The target is glutaredoxin from Methanobrevibacter sp.

Target sequence: MLKLYSTECPACKMVVKVLEDNNIEFEKITDEDEVLALANRYEIDNVPFAITSDGVVLASSVDIIEFAKKETK

Starting binder sequence: SLSVAEKQEQVLEELKNATDMTFDAAFGKFVDLYEAGDADLEFMRRTFNVLKANLARLAKQGKTGSRLFSDLKDAIAIVGYDIDKAEAAQ

Modelled complex:
């Protein structure tokens, strides 16, 4: 299950819509401390970002969308 | 109340005429339509160019480091993805 690290930002809202439209199962994580800790660990500048169940880091909206595109059937 | 088509025209007009003081609100209305599923292919094509014009305006103002600039860049990429996906299905 994909873990999406998100706030209520415009890009976050749009990425959620893309994931839902492509029937991608995900857990949305909004805890500020957890989001900041992981963003700092992976040197990510912005939300949204995501981590796949296999541990792959999707560091940007573009990376998440490309992941959704590959998972779409 | 306004129809989806009327909301779309309002948002397009507000984005086209956006100033530094009004763009954030206009962009928020665009995101609301997108989230609601009210942004069809034609609306996305029309807004794509308008969003890019606003990004260029912010860049000319030296605001490339702002959160708004980053959010707008992401929105443009997402709209482009949706356009590409829809056109590949034709």

All structures and binding outcomes here are computed rather than measured.

The first mutant puts D71V and Y81K into the starting binder, our initial template. D71 rests against target P10, and Y81 lies across target V18, I65 and K69. The pair likely disfavors complex formation strongly. No reliable bound arrangement emerges, so new contacts cannot be read. One plausible cause is that lysine brings a positive charge near target K69 while removing a ring from a largely nonpolar patch.

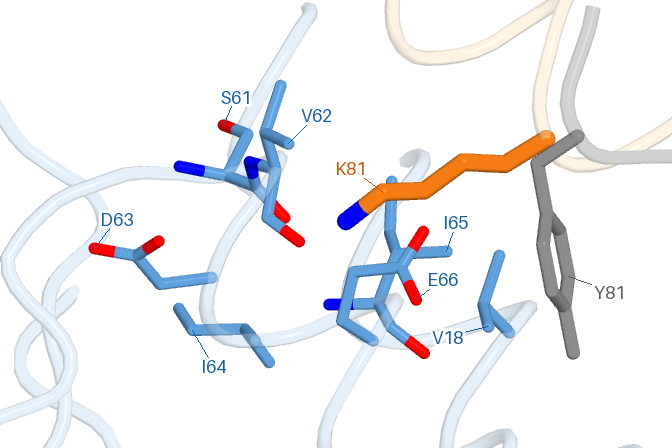
Y81K laid onto the earlier design's pose near target V18 and I65, with the old side chain gray, the new one orange and target residues blue. In every panel, a dashed line is a polar contact in that particular model; the text follows the consensus of the predictions, so the two can differ.

The next mutant combines I78R and Y81V. Binder I78 sits against target M14 and I65, one helical turn from where Y81 meets target V18. Predicted binding to the target is much lower, and the template stays. The binder's placement is uncertain. Arginine probably suits these oily neighbors poorly, and valine may be too short to replace tyrosine.

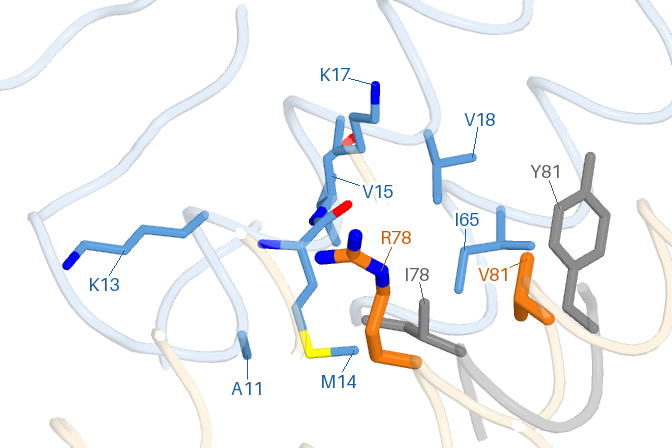
I78R and Y81V laid onto the earlier design's pose near target M14, V18 and I65.

F27N and I78M change both of the binder's contacting helices: F27 touches target P10, and I78 touches target M14 and I65. This binder is likely far looser than the template, and the model cannot place it with confidence. Asparagine gives up an aromatic face suited to proline, while methionine trades a compact, branched shape for a flexible one. Either could be costly.

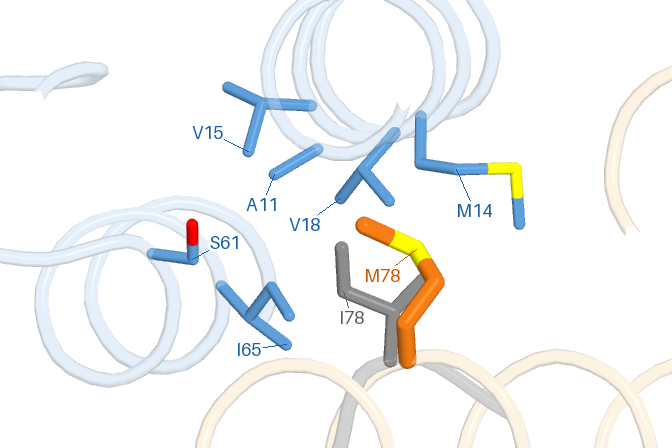
I78M with target A11, M14, V18 and I65.

Next come D74E and Y81Q. Binder D74 contacts target A11 and hydrogen-bonds to target S61, while Y81 covers the patch around target V18. Put simply, this mutant is predicted to stick much less tightly. No dependable pose results. The longer glutamate may overshoot the serine, and glutamine offers less nonpolar surface than tyrosine.

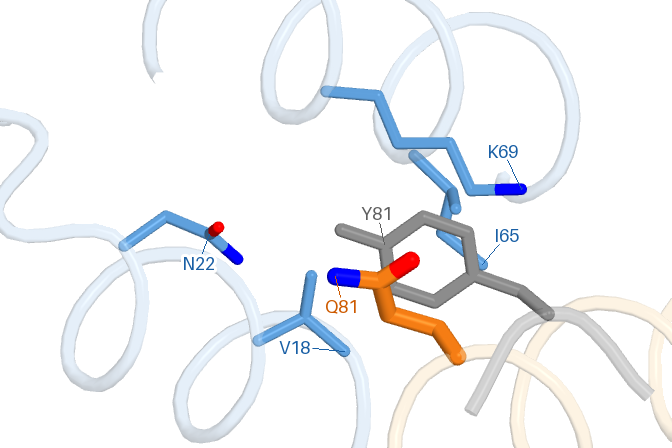
Y81Q with target V18, N22, I65 and K69.

Y34V is paired with D74N. In the template, Y34 leans on target M14 and K17, and D74 bonds to target S61. The pair likely favors complex formation strongly, and this mutant becomes the template. V34 keeps only the contact with target M14, while N74 hydrogen-bonds to the backbone of target S61 and V62. Further along the binder, Y81 gains a hydrogen bond to target D21, K85 reaches that same residue, and D82 forms a salt bridge with target K17. Removing the bulky ring may let the helices settle closer, and asparagine can both donate and accept hydrogen bonds, but the two effects are not separated here.

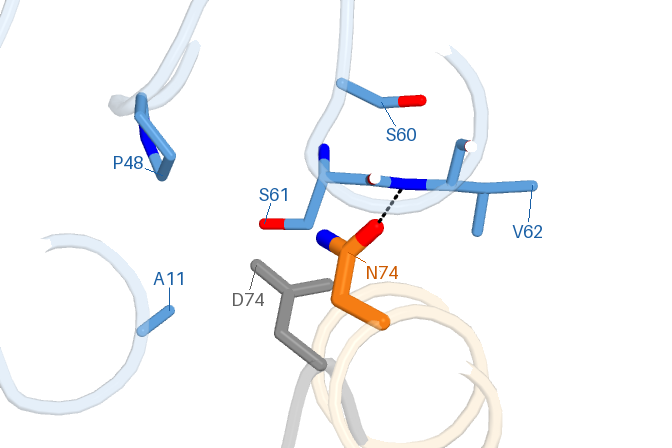
D74N with target A11, S60, S61 and V62.

A77F and Y81M are tried on this new template. Binder A77 touches target V62, and Y81 now combines contacts to target V18 and I65 with hydrogen bonds to target D21 and N22. Modelled binding is much lower, with no trustworthy pose. Phenylalanine may not fit where alanine does, and methionine cannot replace the bonds of the tyrosine hydroxyl.

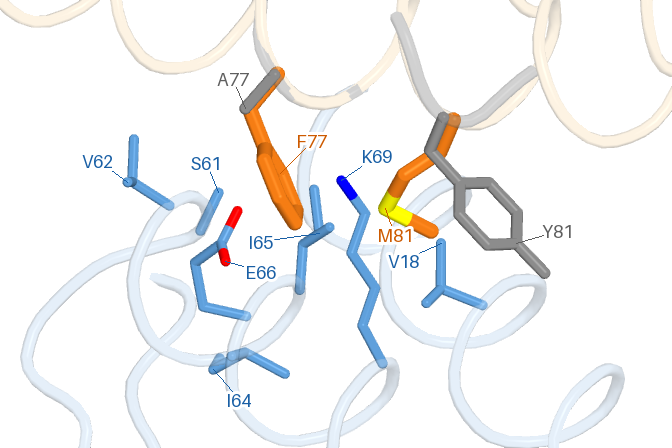
Y81M and A77F laid onto the earlier design's pose near target V18, V62 and I65.

The following mutant carries A5P and D24E. Binder A5 has no lasting contact with the target, and D24 only grazes target P10. The result is likely tighter than the template, so both substitutions are carried forward. E24 now rests against target P10, perhaps because its extra methylene extends its reach. P5 stays away from the target, though an indirect effect on the binder's first helix cannot be excluded.

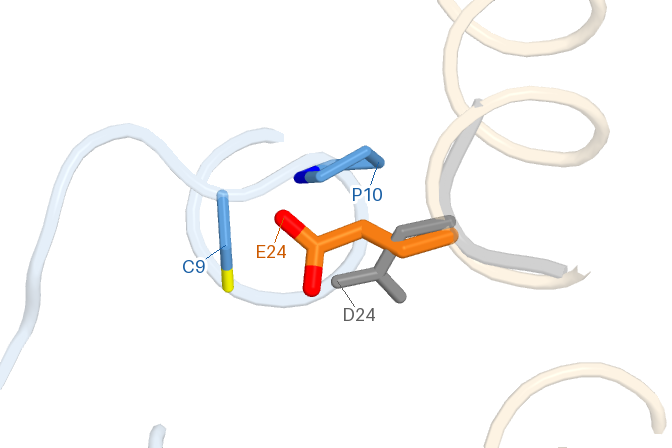
D24E with target C9 and P10.

V11A and A25S alter binder positions in the first and second helices, neither in regular contact with the target. The mutant is expected to stick just about as before, and the template is kept. Neither new residue reaches the target, which probably explains the indifference.

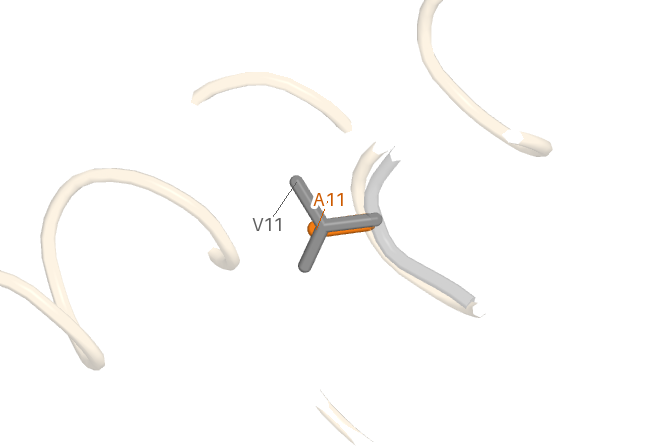
V11A, with no target residue close enough to draw.

M21A shortens a binder loop residue, and L58A one in the third helix. Both lie off the interface. Together they likely leave complex formation essentially unaffected, and they are not retained. The alanines make no target contacts either, although this says little about the stability of the binder's own fold.

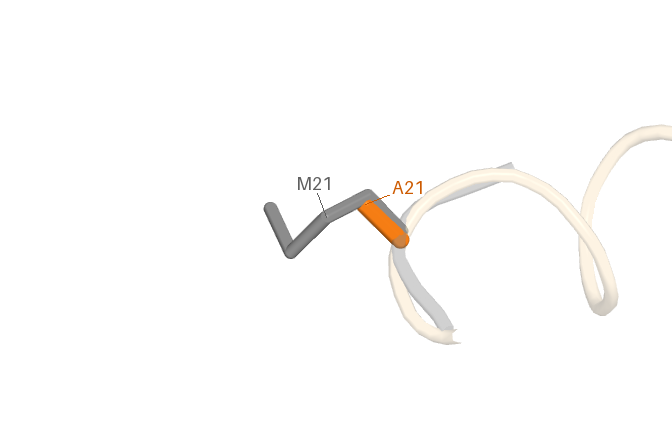
M21A, with no target residue near enough to show.

R67M comes with Y81L. Binder R67 hydrogen-bonds to the backbone of target D45, and Y81 bonds to target D21 and N22 while covering V18 and I65. For this pair, predicted binding is much lower. M67 loses touch with the target. L81 contacts target V18, I65 and K69 but makes no hydrogen bonds, and binder N74 loses its bond to the target S61 backbone. Nonpolar contact alone seems unable to make up for these polar links.

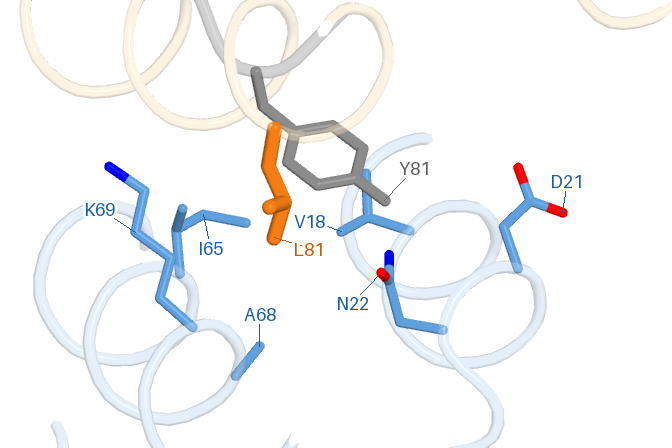
Y81L with target V18, D21, N22 and I65.

E24P and I78F follow. Binder E24 lies against target P10, and I78 nestles among target A11, M14 and I65. The mutant is likely far looser than the template. P24 only brushes target P10, and F78 shifts toward target K17 and V18, keeping M14. Binder F27 gains contact with target M14, but V34 loses it, and the D71 hydrogen bond to target N46 disappears. The larger ring may force the interface to rearrange, and proline may also disturb its helix.

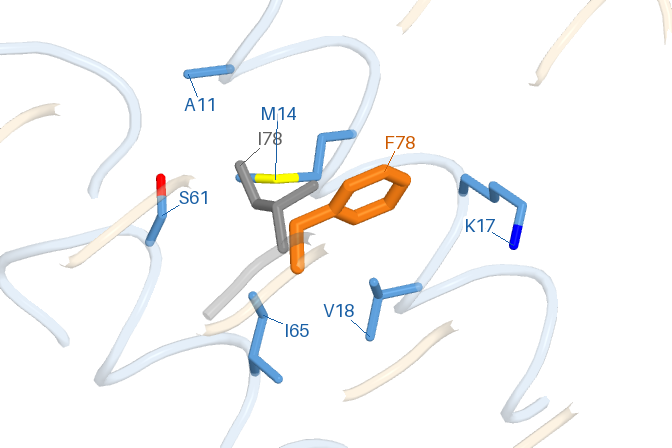
I78F with target A11, M14, K17, V18 and I65.

E35N and K73R change peripheral binder residues that skim target K13 and V62, respectively. In the model, the binder sticks about as tightly as before, so the template stands. N35 skims target K17 instead, and R73 remains marginal. The binder's V34 contact with target M14 and its D82 salt bridge to target K17 both lapse, suggesting that neither is essential.

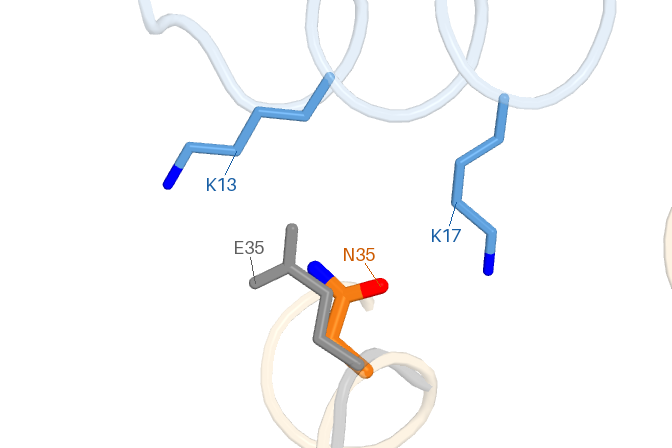
E35N with target K13 and K17.

E24W and F27K replace two binder residues that both touch target P10. They likely disfavor complex formation strongly, and no convincing pose is found. Tryptophan may crowd this spot, while lysine replaces a flat, nonpolar partner for the proline with a flexible, charged one.

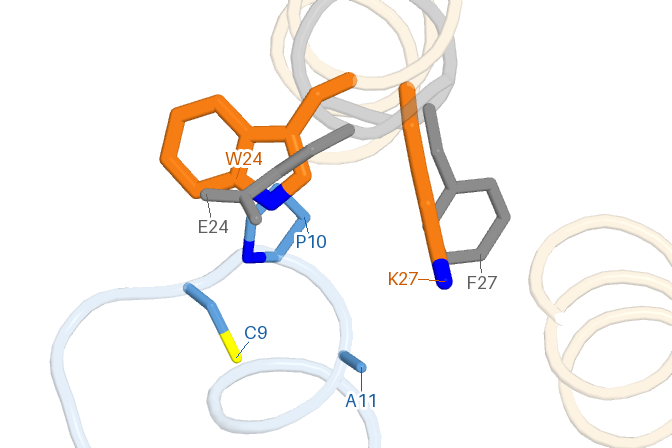
E24W and F27K with target C9, P10 and A11.

R67D is combined with I78F, altering the binder residue that bonds to the target D45 backbone and the one seated among target A11, M14 and I65. Computed binding is much lower. D67 makes no lasting contact and may be repelled by target D45. F78 keeps the isoleucine's partners and adds target V15 and S61, yet binder D71 and N74 lose their bonds to target N46 and the S61 backbone. Extra bulk may be gaining contact at the expense of neighboring hydrogen bonds.

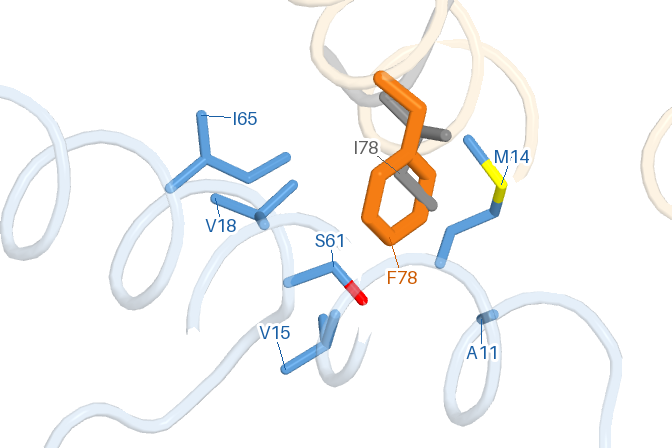
I78F with target A11, M14, V15, S61 and I65.

N74F and I78L come next. Binder N74 bonds to the backbone of target S61 and V62, beside the I78 contacts with target A11, M14 and I65. This mutant is likely looser than the template. F74 spreads over target A11, V15, P48, S60 and S61, bonding to S61 through its own backbone. L78 keeps target A11 and M14 and adds V15 and S61, but loses I65. The binder's D71 bond to target N46 and A77 contact with target V62 also go, so the new shapes probably displace the helix.

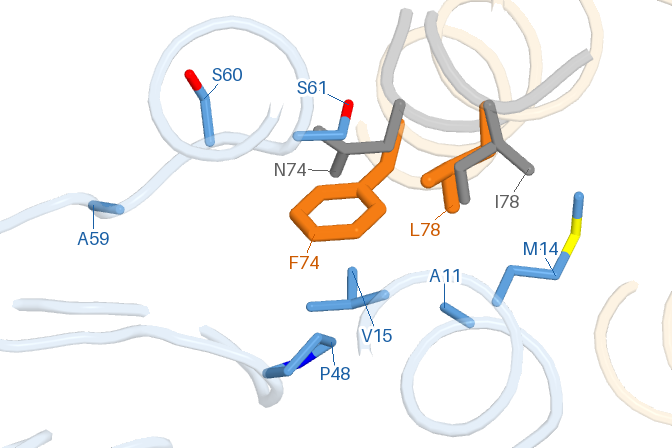
N74F and I78L with target A11, M14, V15, P48 and S61.

D82N and K85I remove charges from binder residues that form salt bridges with target K17 and D21, respectively. The mutant is predicted to stick much as before and is not adopted. N82 still hydrogen-bonds to target K17, while I85 loses contact. Salt bridges at an interface's edge compete with water, which may be why these seem to add little.

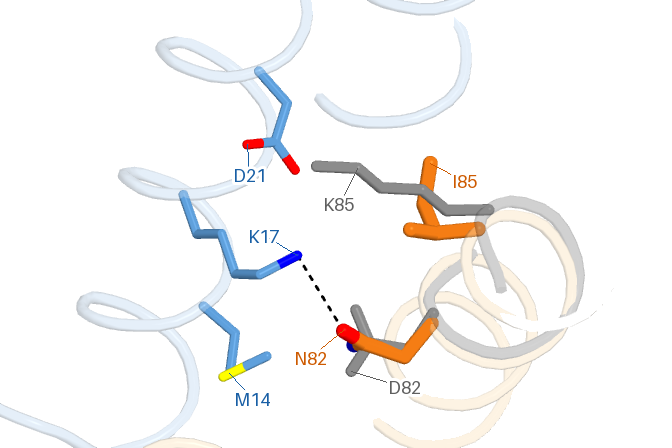
D82N and K85I with target M14, K17 and D21.

E24L and R67F put nonpolar side chains where the binder touches target P10 and bonds to the target D45 backbone. The pair likely disfavors complex formation. L24 still rests on target P10, whereas F67 only grazes target D45. The missing arginine hydrogen bond is the more visible explanation, though leucine may share the blame.

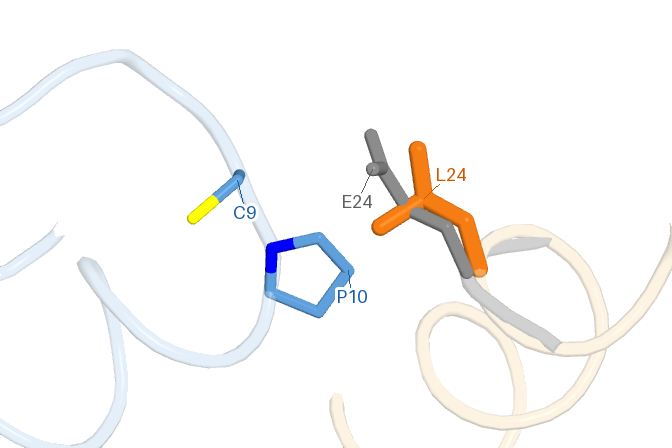
E24L with target C9 and P10.

N74D and D82A restore the binder's original aspartate where N74 bonds to the target S61 and V62 backbone, and trim the partner of target K17. Predicted binding is steady, and the template remains. D74 still touches target S61 and bonds to the V62 backbone, while A82 makes no contact. Either small polar residue thus appears workable at position 74, hinting that Y34V mattered in the earlier gain, although it is never tested alone.

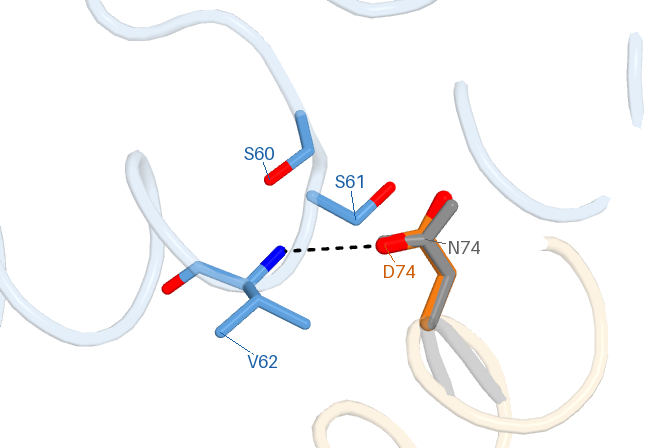
N74D with target S60, S61 and V62.

The best design carries A5P, D24E, Y34V and D74N. It has a confidently modelled interface and is predicted to bind far better than the starting binder.

Final sequence: SLSVPEKQEQVLEELKNATDMTFEAAFGKFVDLVEAGDADLEFMRRTFNVLKANLARLAKQGKTGSRLFSDLKNAIAIVGYDIDKAEAAQ

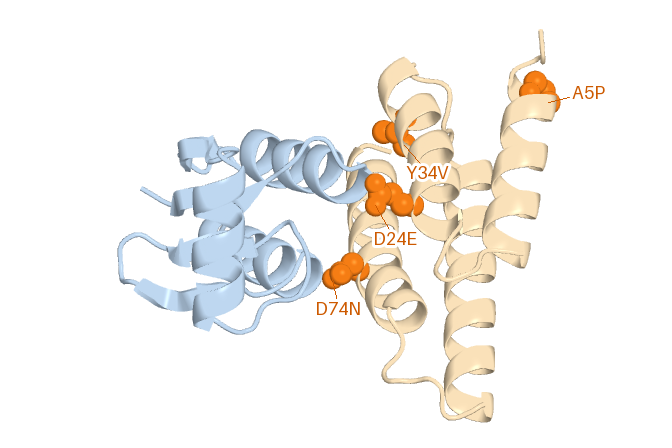
The final complex, with the target pale blue, the binder pale orange and side chains that differ from the start as orange spheres.

Because the substitutions come in pairs, each position's preferences are inferences. The predictions favor an interface carried by the binder's second and fourth helices. On the fourth, they favor isoleucine at 78 against target A11, M14 and I65, and tyrosine at 81, whose ring covers target V18 and I65 while its hydroxyl reaches D21 and N22. Every mutant replacing either is predicted to bind less well. They also favor asparagine or aspartate at 74 beside target S61 and V62, a small residue at 77, and R67 and D71 for hydrogen bonds to the target D45 backbone and N46.

On the second helix, the predictions favor E24 and aromatic F27 against target P10, with compact valines at 31 and 34 near target M14. Binder positions 35, 73, 82 and 85 appear tolerant. The changes to avoid are added bulk at 74, 77 or 78, charge in the nonpolar contacts at 27, 78 or 81, and nonpolar replacements that sacrifice the hydrogen bonds of R67 or Y81.